The starting design was a nanobody for which no reliable pose was found on its target, the outer-membrane lipoprotein carrier protein of Succinatimonas. All structures and binding outcomes described here were computed rather than measured.

Target sequence: MFKFIKCLAAAACLSYALSGTAFADDKADLKAKLNAFNEFSASFVQEVTDKSGQEVMSSNGIIALQKPAKFMLHTLNPDEQVLFCAGNDIYFYDPFVNQVSIFSRSELSASPFILLSDMSDNVWAHYDVRHENGVYIITPNRQGDIVNLRLSFKGSDIDTISLVMKDGNINTYKLSDGRRSADPQVFEYKIPEDAEVDDERR

Starting nanobody: EVQLVESGGGLVQPGGSLRLSCAASGFFSTMAFDSWVRQAPGKGLEWIGRILYSGSTGYNPSLQSLVTISRDNSKNTLYLQMNSLRAEDTATYYCARLQILYPLMDYWGQGTTVTVSS

The predicted pose of the binder on its target:
Amino acid sequence: MFKFIKCLAAAACLSYALSGTAFADDKADLKAKLNAFNEFSASFVQEVTDKSGQEVMSSNGIIALQKPAKFMLHTLNPDEQVLFCAGNDIYFYDPFVNQVSIFSRSELSASPFILLSDMSDNVWAHYDVRHENGVYIITPNRQGDIVNLRLSFKGSDIDTISLVMKDGNINTYKLSDGRRSADPQVFEYKIPEDAEVDDERR
Amino acid sequence: EVQLVESGGGLVQPGGSLRLSCAASGFFSTMAFDSWVRQAPGKGLEWIGRILYSGSTGYNPSLQSLVTISRDNSKNTLYLQMNSLRAEDTATYYCARLQILYPLMDYWGQGTTVTVSS
């Protein structure tokens, strides 16, 4: 009996592996959508609404991603700011005060923009994913300030990125003019040599 | 809605001391850090320093001997202590809160004016 079960178990394991792929959970489906491009760039409009639904902030700028694990977020209005990843370091440059803050990637690994640029199983193991009515809802497994990240697509392109915060604020990025390419130079933003440096790396 | 309100500015004599306060309301993240920035008349913005939720500080080296940044997390308030003030410290002083973990959201106060004169 067990010798038959061992042969059936081997066939069942192969069937489960194929069935598991055929039963692709919402995380696997979302990762497949995000893996449809190696590079991405777009314009964004950001709006922050409070728990009463009132807009409390807006901005616009440019976002770019390049796998593996590069990103740039360039806010142009109302105040220019640049957040970018170079190697294992994340740089936040504020040209208004000519000051840069430097973080290690591990200190900001919970950032949703890092999640979108890094497809590794190590990163995604920290999130649960479900799909409801055309929206992917990405929930961190650990305690933090973010309730969930929400992604929607127009065709195969990212349309909207939203962060739902524990205080009830919702931060929404609406993307437009998306391209499946990015200028490599955007990931190597040149910080002026006379900038004040705040090195937060540990 | 996040709001930052500076207070404690005013007229002070050279060599004097002043403590500025920044009361914050609204969203509070342990992944935010708070900064003090100043603008002297006719000059650009000058970064003074920042403080993390943990109390860890970093300063502009040119100002480090003159200032101390602290915070009281139970009151969601940050402070700038300034000592041995000089005429060149005359400026509008701003507090700012940066949310780094997710989108670049910068919240600025309205500023409080410090005048150092005889």

Residues were numbered sequentially along each chain, not by an antibody scheme, and all mutations were in the binder.

## Candidate 1: Phe33Thr and Asp106Glu

Phe33 in CDR1 and Asp106 in CDR3 had no assignable contacts in the starting design. What Phe33Thr and Asp106Glu produced was far tighter predicted binding, and both were carried forward. Thr33 lay against target Glu200 and hydrogen-bonded to it, while Glu106 hydrogen-bonded to target Gln81 despite the like charge of target Asp94 nearby. The new hydroxyl and the longer acidic side chain may both have helped, but their effects were not separated.

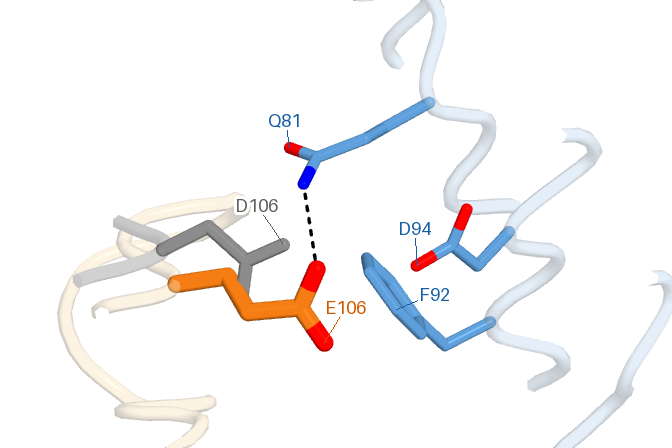
Asp106Glu near target Gln81, Phe92 and Asp94, with the old side chain gray, the new one orange and target residues blue. In every panel, a dashed line is a polar contact in that particular model; a bond that most other predictions lack is treated as absent in the text.

## Candidate 2: Thr30His

Thr30 in CDR1 made a backbone hydrogen bond to target Asp145. Thr30His was predicted to make the nanobody bind far worse. No reliable pose remained, perhaps because the bulkier ring could not fit where the backbone approached the target.

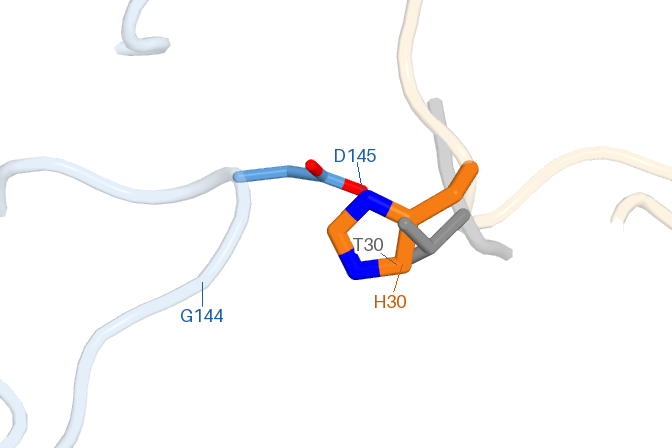
Thr30His, laid onto the earlier pose, with target Gly144 and Asp145.

## Candidate 3: Arg50Lys

Arg50 in CDR2 lay against target Asp198 and Glu200, forming a salt bridge with the former. Against the best design so far, the Arg50Lys variant was modelled as much the weaker binder. It could not be placed with confidence, suggesting that positive charge alone did not replace arginine's reach and broad guanidinium group.

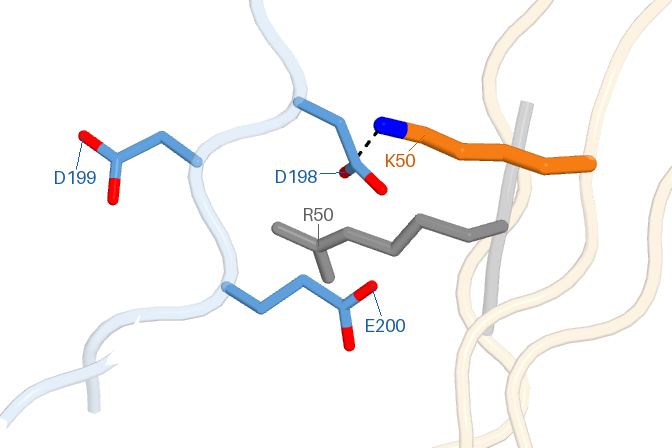
Arg50Lys with target Asp198, Asp199 and Glu200.

## Candidate 4: Arg50Tyr

Arg50Tyr put an aromatic ring in place of the same arginine, the partner of target Asp198. It produced far weaker predicted binding. No dependable pose emerged, and a neutral ring was probably a poor match for this acidic stretch.

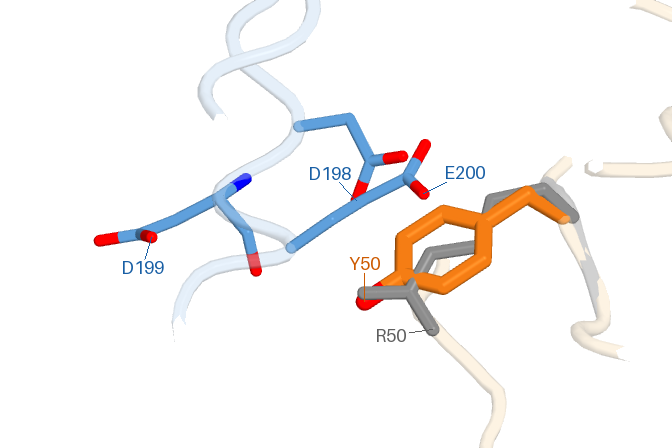
Arg50Tyr, laid onto the earlier pose, with target Asp198, Asp199 and Glu200.

## Candidate 5: Ser29Lys and Tyr102Gln

Ser29 in CDR1 hydrogen-bonded to target Asp145, and Tyr102 in CDR3 rested on target Met165 and Asn171. Together, Ser29Lys and Tyr102Gln made the computed binding far worse. The nanobody had no settled placement, which could have reflected loss of the serine's bond, the aromatic packing, or both.

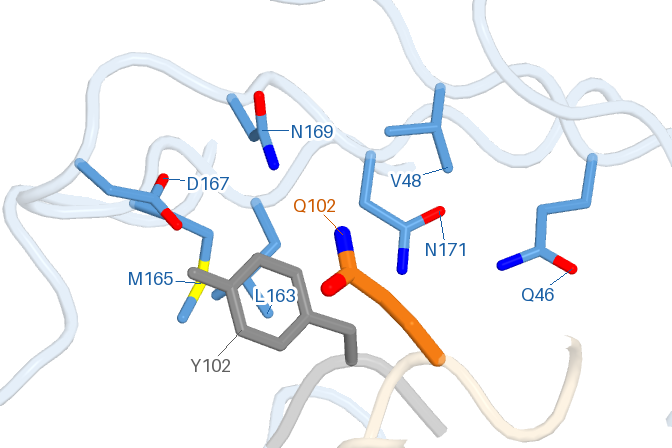
Tyr102Gln with target residues including Leu163, Met165 and Asn171.

## Candidate 6: Pro103Ser

Pro103 in CDR3 contacted target Leu83 and Phe113 and made a backbone hydrogen bond to target Tyr173. Compared with the best design so far, the Pro103Ser variant was predicted to be the weaker binder. Ser103 packed only against target Tyr173. Its neighbours also rearranged: target Leu108 passed from binder Ile100 to Leu101, and target Ile146 from binder Leu101 to Tyr102. These exchanges apparently did not repay the lost contacts.

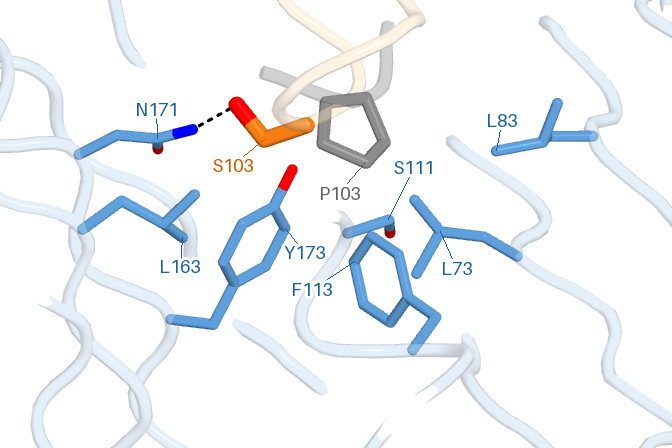
Pro103Ser with target residues including Leu83, Phe113 and Tyr173.

## Candidate 7: Thr30Tyr and Leu104Thr

Thr30 bonded through the backbone to target Asp145, while Leu104 in CDR3 sat among target Leu73, Thr75, Gln81, Leu83 and Phe92. What Thr30Tyr and Leu104Thr produced was far weaker modelled binding. No credible pose was found. A short polar residue probably suited leucine's largely hydrophobic site poorly, although a ring at position 30 might alone have been responsible.

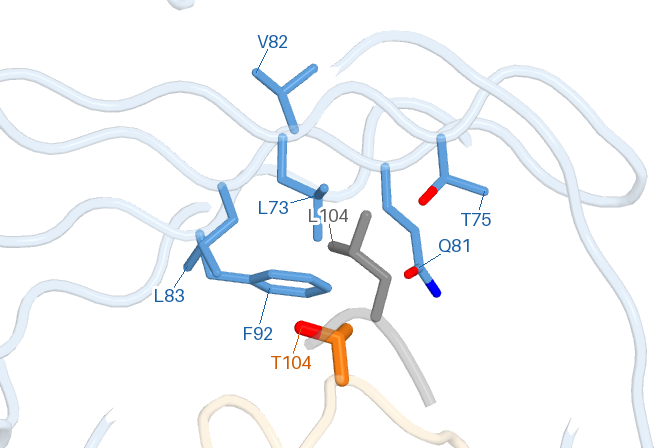
Leu104Thr with target residues including Leu73, Leu83 and Phe92.

## Candidate 8: Thr33Pro and Pro103Leu

Thr33 hydrogen-bonded to target Glu200, and Pro103 engaged target Leu83, Phe113 and Tyr173. Thr33Pro with Pro103Leu was predicted to make the nanobody bind far worse. Pro33 held no stable contact, whereas Leu103 met target Pro112, Phe113 and Tyr173 and kept the backbone bond. The pose shifted, separating framework Leu45 from target Phe96 and Val97. Losing the threonine's anchor may have contributed, but the pair did not isolate it.

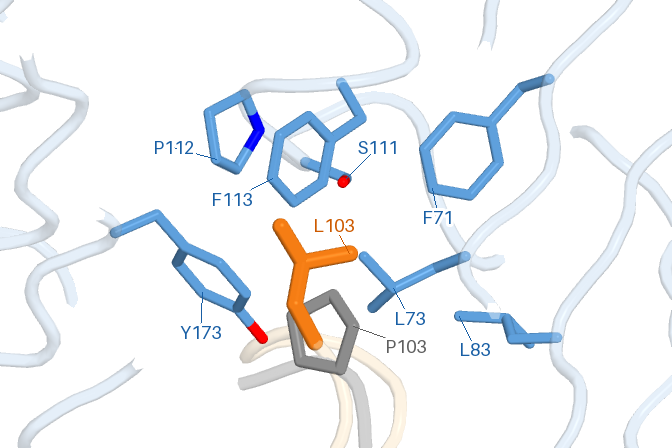
Pro103Leu with target residues including Pro112, Phe113 and Tyr173.

## Candidate 9: Met31Phe and Tyr102Leu

Met31 in CDR1 only grazed target Glu107 and Asp145, while Tyr102 lay on target Met165 and Asn171. The Met31Phe and Tyr102Leu variant was expected to bind about as well as the best design so far, and was not retained. Phe31 reached target Leu108, and Leu102 met target Ser111, Pro112, Phe113 and Leu163. These gains may have been offset as binder Pro103 lost its hydrophobic contacts and backbone bond.

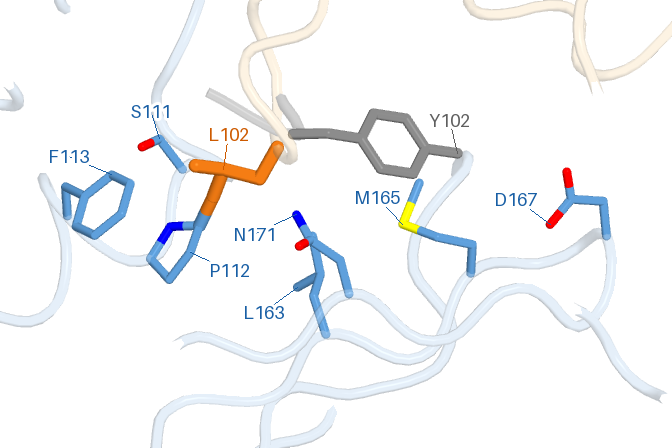
Tyr102Leu with target residues including Pro112, Phe113 and Leu163.

## Candidate 10: Thr33Pro

Thr33Pro, now alone, replaced the residue hydrogen-bonded to target Glu200. It produced far weaker predicted binding. No trustworthy pose survived, so this mutation could have sufficed to explain candidate 8. Proline lacks both a hydroxyl and a backbone amide hydrogen, and may also have distorted CDR1.

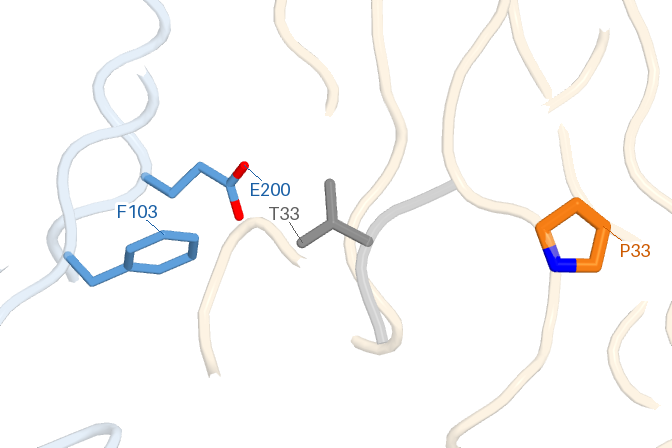
Thr33Pro, laid onto the earlier pose, with target Phe103 and Glu200.

## Candidate 11: Leu98Ile and Leu101Tyr

In CDR3, Leu98 touched target Phe92, and Leu101 touched target Ala110 and Ile146. Leu98Ile and Leu101Tyr made little difference to computed binding and were not kept. Both new residues held the same partners, suggesting tolerance of other large hydrophobic side chains, although the bond from binder Pro103 to target Tyr173 disappeared.

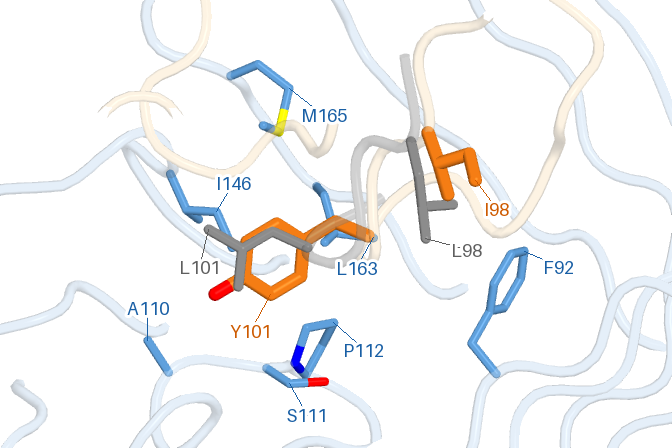
Leu98Ile and Leu101Tyr with target residues including Phe92, Ala110 and Ile146.

## Candidate 12: Phe27Tyr

Phe27 in CDR1 rested against target Asp167. The Phe27Tyr variant was predicted to be roughly equal to the best design so far, which stayed in place. Tyr27 hydrogen-bonded to target Asp145 and also contacted target Lys166 and Asp167. The added bond may merely have replaced bonds to water.

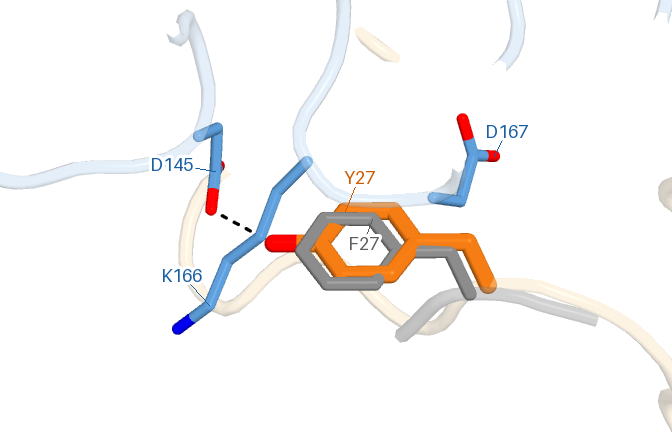
Phe27Tyr with target Asp145, Lys166 and Asp167.

## Candidate 13: Met31Thr and Pro103Asn

Met31 brushed target Glu107 and Asp145, while Pro103 lay against target Leu83 and Phe113 and bonded to target Tyr173. What Met31Thr and Pro103Asn produced was tighter predicted binding, and this became the best design so far. Thr31 only skimmed target Asp145, and Asn103 made marginal contact with target Gln46, Leu83 and Tyr173. The contacts did not explain the gain, and neither mutation could be credited alone.

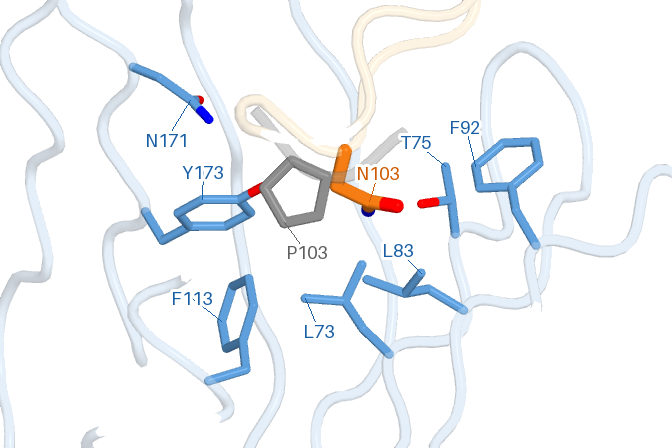
Pro103Asn with target residues including Leu83, Phe113 and Tyr173.

## Candidate 14: Asn103Gly

Asn103 sat lightly against target Gln46, Leu83 and Tyr173. Asn103Gly was predicted to make the nanobody bind far better and was carried forward. Gly103 itself scarcely met the target, but binder Leu101 gained packing and a backbone hydrogen bond with target Ser111, and framework Asn60 reached target Glu196. Binder Ile100 left target Phe92. Since serine had fared worse than proline, small size alone seemed an insufficient explanation. Glycine's backbone freedom may have let CDR3 settle more favorably.

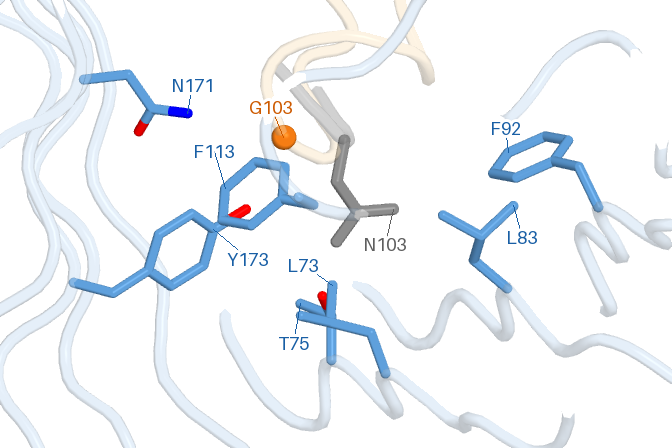
Asn103Gly with target residues including Phe113, Asn171 and Tyr173.

## Candidate 15: Phe27Tyr

Phe27 now only grazed target Asp167 and Asn169. Against the best design so far, the Phe27Tyr variant was again modelled as an about equally good binder and was not adopted. Tyr27 made the same faint contacts, consistent with a peripheral position.

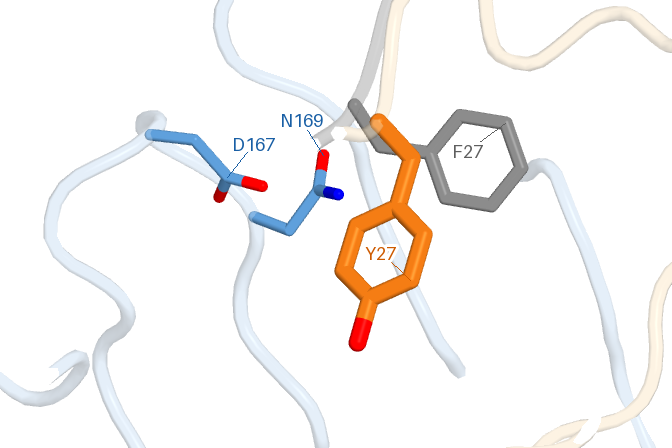
Phe27Tyr with target Asp167 and Asn169.

## The resulting interface

The best design overall was candidate 14, which carried Met31Thr, Phe33Thr, Pro103Gly and Asp106Glu. It had a confident pose and was predicted to bind far better than the start.

Final sequence: EVQLVESGGGLVQPGGSLRLSCAASGFFSTTATDSWVRQAPGKGLEWIGRILYSGSTGYNPSLQSLVTISRDNSKNTLYLQMNSLRAEDTATYYCARLQILYGLMEYWGQGTTVTVSS

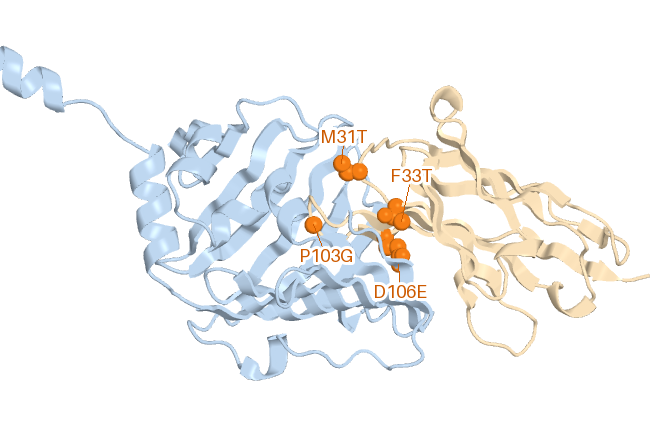
The final complex, with the target pale blue, the binder pale orange and side chains differing from the start as orange spheres.

The predictions favored a largely hydrophobic CDR3 laid across the target's strands. Binder Leu98, Ile100 and Leu104 together covered target Leu73, Leu83, Phe92 and Phe103. Binder Tyr102 met target Pro112, Ile146 and Leu163, and binder Met105 met target Val48, Met57 and Met165. Backbone hydrogen bonds from binder positions 101, 102 and 104 secured the loop, with glycine preferred at 103 and Glu106 bonding to target Gln81. Framework Val37, Leu45 and Trp108 gathered around target Val97.

At the target's acidic tail, the predictions favored arginine at binder position 50 for target Asp198 and threonine at 33 for target Glu200. Binder positions 27, 98 and 101 tolerated the aromatic or aliphatic alternatives tried. The predictions disfavored lysine or tyrosine at 50, proline at 33, histidine at 30 and serine at 103. Glutamine at 102 and threonine at 104 also warranted caution, although each was tested only alongside another mutation.